Side-chain replacements in a minibinder against an Asp23/Gls24 family protein

The target is an Asp23/Gls24 family envelope stress response protein from Bacillota, possibly a single domain of it.

Target sequence: MGVHFENEFGKIEITNDCIATIIGLSCMESYGVVGMASKSVADGIVTLLGRENLQKGIKVLAENDVVNVDIHIIVEYGTRIPVIAENIKERVSYAIEKYTGLKPGIINIFVDGIRL

Starting binder sequence: EEYIFPLNEESLKKIKKQIKKSKQQQNFFEMLKILNKNTKQEIELKVIKKDGKTDFIASLIKKQ

This is the structural model for those sequences.
């Protein structure tokens, strides 16, 4: 599953896991973000994800030419969480539009943890 | 005709020659460079040449 776009030179397809990875890298560039997070359904344990697993903290849903994402992060203690969230929304919206050609939709940001 | 590569410095050089001046293809190539430089996740590239067009597919390589 992924996004497709086509022009006179050919078609480009990017799978949802690839899209999630590039979004995760954009999040890692944001001030105050420690990293991407995965929260276990079974016990609620939050894991800080390595760069080989960034996509596990991100859910991508592309519908009706709109890309919606759920983003799970861990942030630094003492940072302004609403500012971090707004910066991430801006970065992720830009990345979605640039790399997929689709419209950025709803971007939900879940702060699963705070590093002290 | 169909070619499959892992994403790395060598395959990026090969794909660069196939990238046209379209904004979409250039943005795709930029994304591949960012992924290659910044992630340890293995990525597979498929290149399909047909009827004067070149298709590109990027996906994560799944581990068993």
């Amino acid at each position: 599953m992924g996004v497709h776009f086509e022009n006179e030179f050919g078609k480009i397809e990017i799978t949802n896991d690839c899209i999630a990875t590039i979004i995760g890298l954009s999040c890692m560039e944001s001030y105050g973000v420690v990293g991407m997070a995965s929260k276990s359904v079974a016990d609620g344990i939050v894991t800080l994800l390595g760069r080989e697993n960034l996509q596990k903290g991100i859910k991508v849903l592309a519908e009706n030419d709109v890309v919606n994402v759920d983003i799970h992060i861990i942030v630094e203690y003492g940072t302004r969480i609403p500012v971090i969230a707004e910066n991430i929304k801006e970065r992720v919206s830009y990345a979605i539009e640039k790399y997929t050609g689709l419209k950025p939709g709803i971007i939900n940001i879940f702060v699963d943890g705070i590093r002290l | 005709e169909e070619y499959i590569f892992p994403l790395n410095e060598e395959s990026l050089k090969k794909i660069k020659k196939q990238i046209k001046k379209s904004k979409q293809q250039q943005n795709f190539f930029e994304m591949l460079k960012i992924l290659n430089k910044n992630t340890k996740q293995e990525i597979e590239l498929k290149v399909i040449k047909k009827d004067g067009k070149t298709d590109f597919i990027a996906s994560l390589i799944k581990k068993q």

All structures and binding outcomes here come from computed predictions, and none is measured.

The first candidate carries K20→P and Q25→Y, which together seem to help predicted binding. In a binder loop, K20 has no steady partner, whereas P20 rests against target F9. On the binder's second helix, Q25 contacts only target I12. Y25 also reaches target F9 and G10 and hydrogen-bonds to the backbone of G10 and K11. Both rings plausibly help cover this exposed patch, although their contributions cannot be separated. The candidate becomes the parent, the design on which further replacements are made.

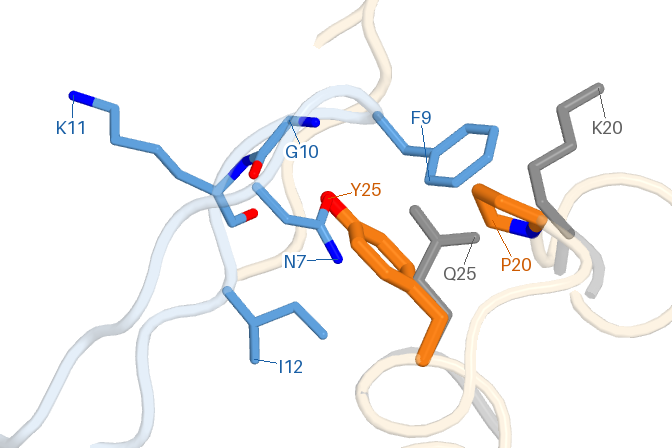
Q25→Y and K20→P are shown with target N7, F9, G10, K11 and I12, with old side chains in gray, new ones in orange and target residues in blue. Here and below, any dashes link polar atoms that lie close in one sampled model; the description keeps to bonds found in a majority of the models.

When S22→D is compared with the parent, the predicted advantage goes to the candidate. Either residue in this binder loop hydrogen-bonds to target N7 and lies against F9. The difference appears nearby, where binder Q24 gains hydrogen bonds to the backbone of target K98 and Y99. Aspartate often stabilizes the start of a helix, so it may position Q24 better. D22 is carried forward.

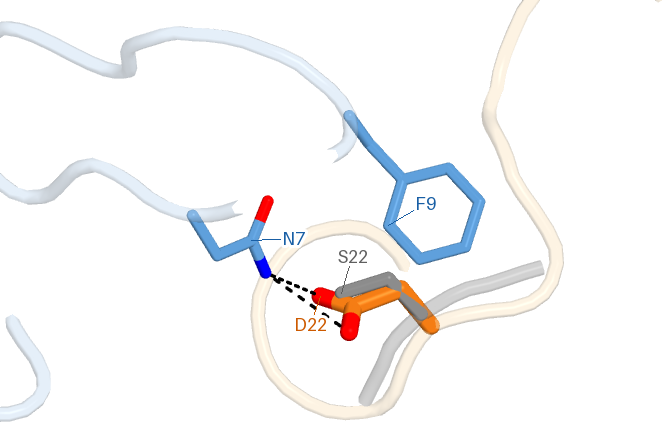
S22→D is shown with target N7 and F9.

After Y25→Q and L60→I, the binder is predicted to bind much more loosely. Q25 keeps target I12 and hydrogen-bonds to N7, but gives up the tyrosine's packing on F9 and G10 and its backbone hydrogen bonds. On the binder's third strand, I60 keeps target D17 and C18 but loses Q55. Either loss could matter, and the parent stands.

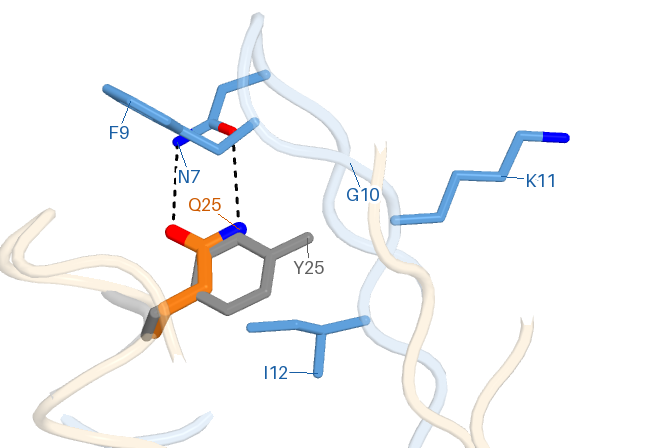
Y25→Q is shown with target N7, F9, G10, K11 and I12.

Taken together, Y25→M, I34→L and F56→V seem to hurt predicted binding severely. M25 lies against target F5, F9 and I12 but has no hydroxyl to bond with the backbone, and binder D22 loses target N7 and F9. L34 keeps target I22 and Y99, while V56 preserves the strand pairing and adds contact with target I12. With the previous result, this suggests that position 25 benefits from a ring that both packs and hydrogen-bonds. None of the replacements is kept.

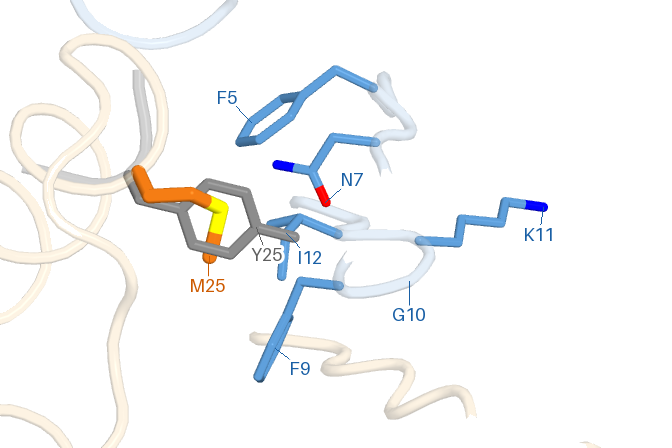
Y25→M is shown with target F5, N7, F9, G10, K11 and I12.

The A58→K change seems to hurt predicted binding by a wide margin. On the binder's third strand, A58 pairs backbone to backbone with target E13 and T15, whereas K58 makes only glancing contact with them. Binder Q24 also loses its bonds to target K98 and Y99. A long, charged side chain probably does not fit where the strands meet, and alanine stays.

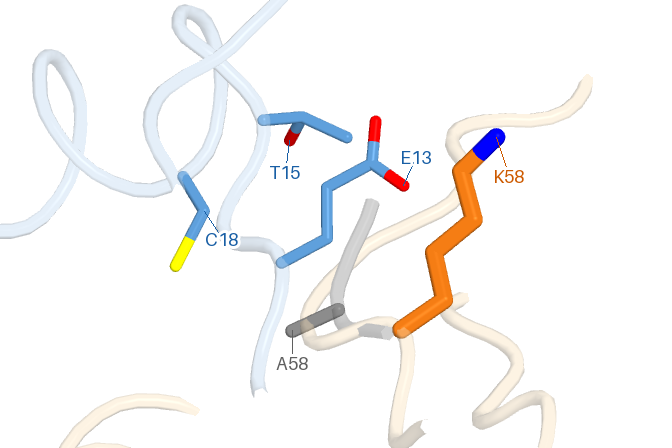
A58→K is shown with target E13, T15 and C18.

Set against the parent, E30→W with N38→Y gives a predicted tie. On the binder's second helix, W30 trades a salt bridge with target K98 for packing against Y99. Y38 contacts target L25 and bonds through its backbone to R51, just as N38 does, while binder T39 loses target T21 and R51. The gains and losses may cancel, and the parent is retained.

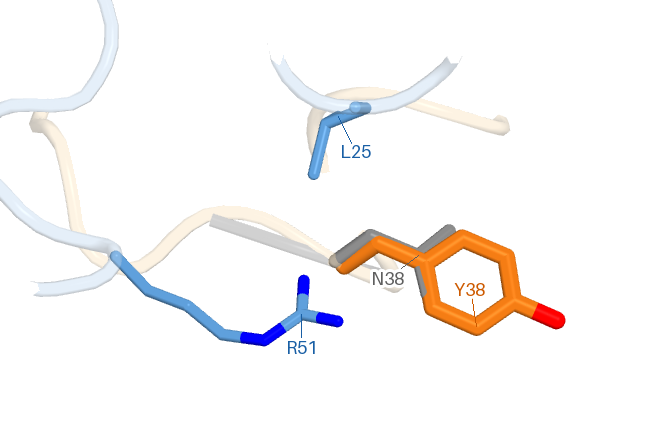
N38→Y is shown with target L25 and R51.

After M31→L, the binder is expected to bind more loosely. Both side chains extend from the second helix to target I14, I22 and Y99, so the direct contacts do not explain the decline. Elsewhere, binder Q24, N38 and T39 lose contacts with target K98, R51 and T21, respectively. Branched leucine may fit this hydrophobic site less well than flexible methionine and shift the helix. M31 stays.

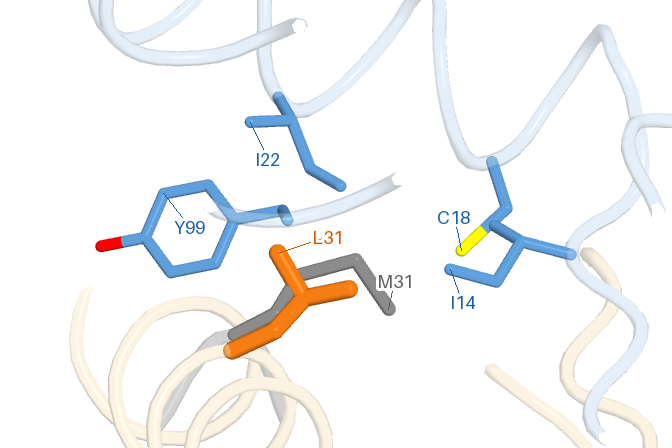
M31→L is shown with target I14, C18, I22 and Y99.

The pair E30→D and I57→V appears neutral for predicted binding. The shorter D30 only grazes target K98 and Y99 and forms no salt bridge, while V57 rests against target E13 as isoleucine does. The bridge has now been removed in different ways without an evident net cost, so it probably contributes little. The parent is unchanged.

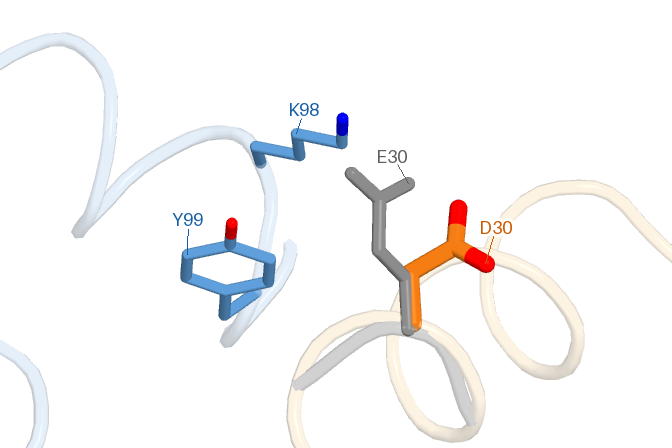
E30→D is shown with target K98 and Y99.

The combined D55→R and A58→M change seems to hurt predicted binding. On the third strand, D55 lies against target K11 and hydrogen-bonds to its backbone. R55 instead forms a salt bridge with target E13 and brings a positive charge close to K11. M58 keeps the strand pairing and adds contact with target C18. Charge repulsion or crowding at position 58 could outweigh the new contacts, and neither replacement is adopted.

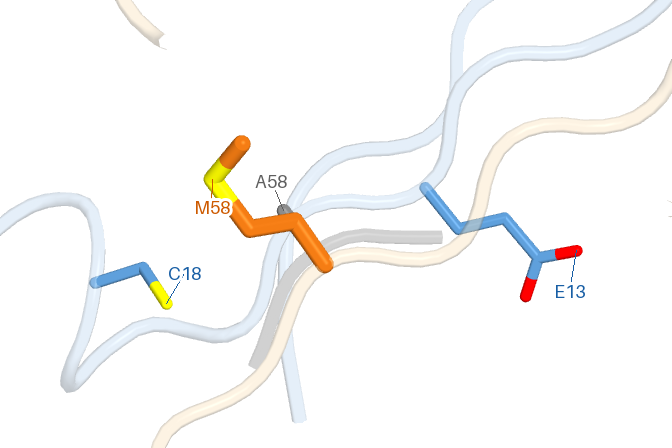
A58→M is shown with target E13 and C18.

Between P20→L with D22→R and the parent, the predicted advantage lies heavily with the parent. L20 loses the proline's contact with target F9. R22 stays against F9 and forms a salt bridge with target E8, but no longer bonds to N7. Binder Q24 loses its bonds to target K98 and Y99, and binder Y25 its bond to target G10. The shape of this loop seems to matter more than an added charge pair, so P20 and D22 remain.

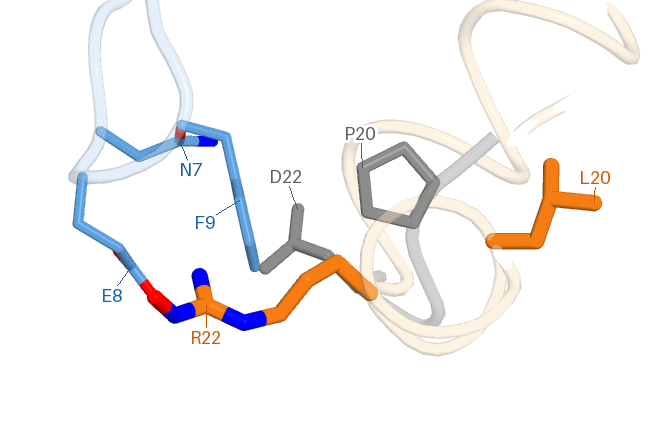
D22→R and P20→L are shown with target N7, E8 and F9.

After Q24→N and S59→F, the binder is predicted to bind far more weakly. N24 still touches target F5 but, being a methylene shorter, apparently cannot reach the backbone of K98 and Y99. F59 lies against target T15 as serine does, and binder T39 loses target T21 and R51. The shortened amide is a plausible cause, though it is not tested alone. The parent is kept.

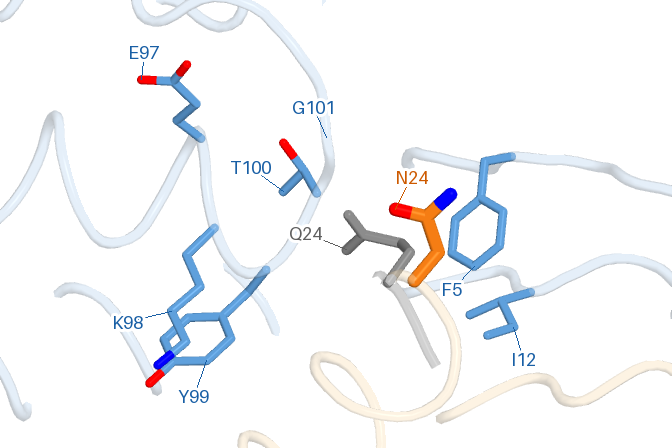
Q24→N is shown with target F5, I12, E97, K98, Y99, T100 and G101.

As a group, L45→V, T54→V and I57→T seem to help predicted binding. Position 45, on the binder's second strand, has no steady target contact before or after. V54 keeps the backbone pairing with target F9, and T57 stays against target E13. The contacts therefore do not explain the gain. Valine and threonine both favor strands, so the set may steady the binder's sheet. This candidate becomes the parent.

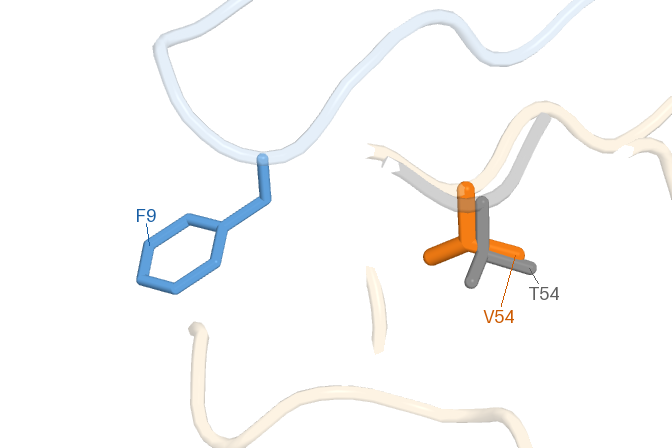
T54→V is shown with target F9.

The change comprising F28→L, D55→P and S59→E seems to hurt predicted binding greatly. The smaller L28, on the second helix, keeps target I12 but loses I14. P55 gives up target K11 and only brushes F9, and proline lacks the backbone NH that a regular strand uses. E59 loses target T15. Both the helix and the strand lose contacts, so the cost cannot be assigned to one replacement. All are discarded.

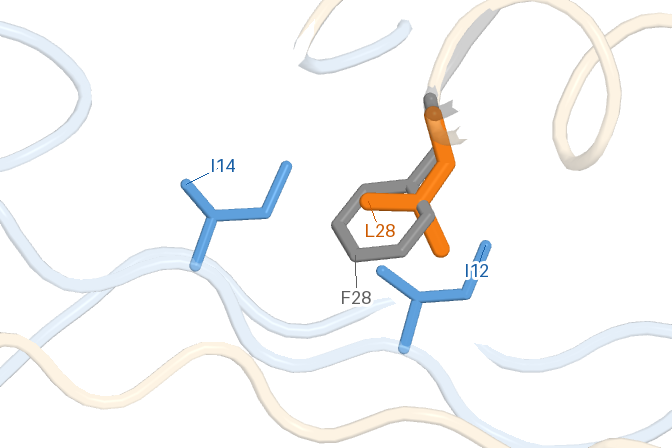
F28→L is shown with target I12 and I14.

For Q24→N with N27→W, the predicted comparison strongly favors the parent. N24 again lacks the bonds to the backbone of target K98 and Y99. W27 lies against target K98 but loses the asparagine's hydrogen bond to its backbone. These binder amides appear to anchor the end of a target helix, where backbone carbonyls are typically free to accept hydrogen bonds. Q24 and N27 stay.

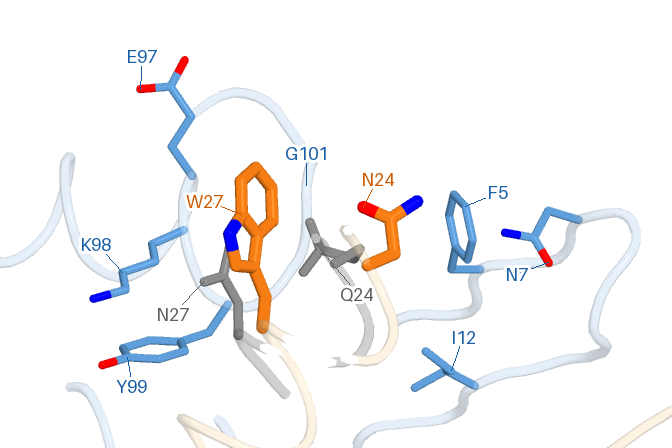
Q24→N and N27→W are shown with target F5, N7, I12, E97, K98, Y99 and G101.

After M31→R and S59→A, the binder is expected to bind much less tightly. R31 leaves target I14 and I22, lying instead against Y99 and T100 and bonding to the Y99 backbone. Binder Q24 and N27 lose their bonds to the target backbone, although binder Q41 gains others. A59 still touches target T15. A charged group in a hydrophobic site is the likelier cause, and the parent stands.

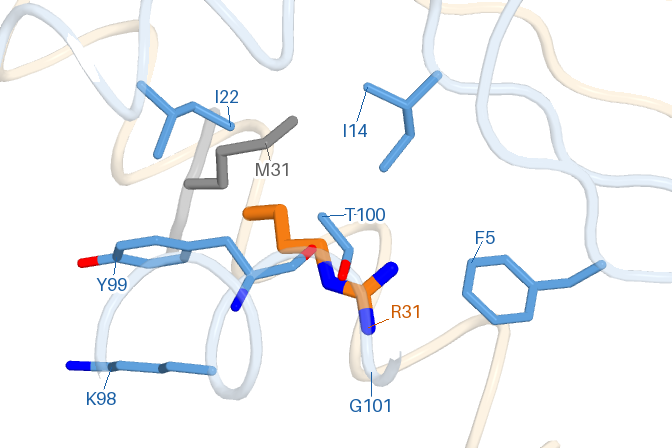
M31→R is shown with target F5, I14, I22, K98, Y99, T100 and G101.

Together, D22→G, E30→D and F56→W seem to hurt predicted binding badly. G22 loses target N7 and F9, binder P20 also loses F9, and binder Q24 loses its bonds to target K98 and Y99. D30 again drops the salt bridge with target K98, a loss tolerated earlier. W56 keeps the pairing with target K11 and E13. Glycine may loosen the loop, although a cost from the bulky tryptophan cannot be excluded. None is carried forward.

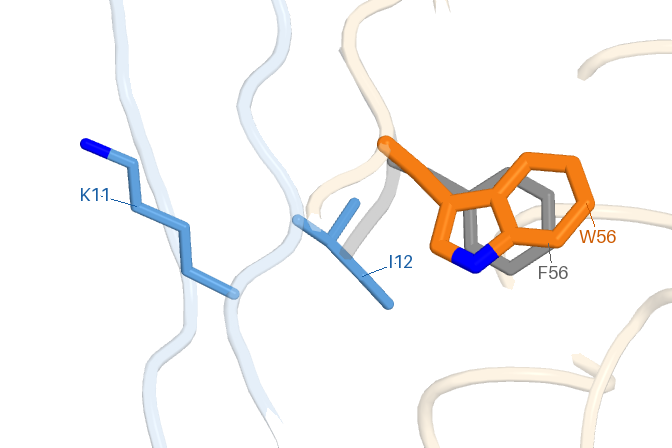
F56→W is shown with target K11 and I12.

The best design carries K20→P, S22→D, Q25→Y, L45→V, T54→V and I57→T. It is predicted to bind far better than the starting binder, and its modelled interface is confident.

Final binder sequence: EEYIFPLNEESLKKIKKQIPKDKQYQNFFEMLKILNKNTKQEIEVKVIKKDGKVDFTASLIKKQ

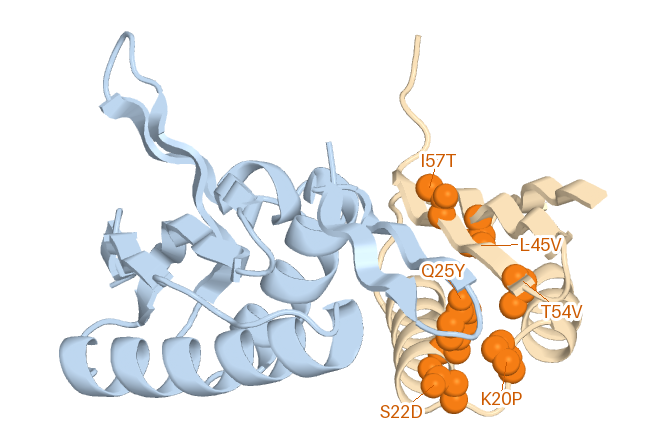
The final complex is shown with the target in pale blue, the binder in pale orange and the side chains that differ from the start as orange spheres.

The predictions favor a binder that pairs a strand with the target from F9 to T15 and lays a helix across target I12, I14, I22 and Y99. On the strand, they favor small alanine at 58, aspartate at 55 beside target K11, and the combination of V54 and T57 with V45 nearby. On the helix, they favor flexible, hydrophobic methionine at 31, phenylalanine at 28, and a tyrosine at 25 that both packs and hydrogen-bonds. Amides of suitable length, Q24 and N27, reach the target backbone around K98, while P20 and D22 cover target F9 and appear to position the helix.

Binder position 30 seems tolerant, and new salt bridges to target E8 or E13 bring no net predicted gain in the candidates that form them. The clearest replacements to avoid are lysine at 58 and leucine at 31, each unfavorable alone. With less certainty, because they are tested in combination, the predictions also disfavor arginine at 31, arginine or proline at 55, glycine or arginine at 22, a shorter amide at 24, and loss of the ring at 25 or 28.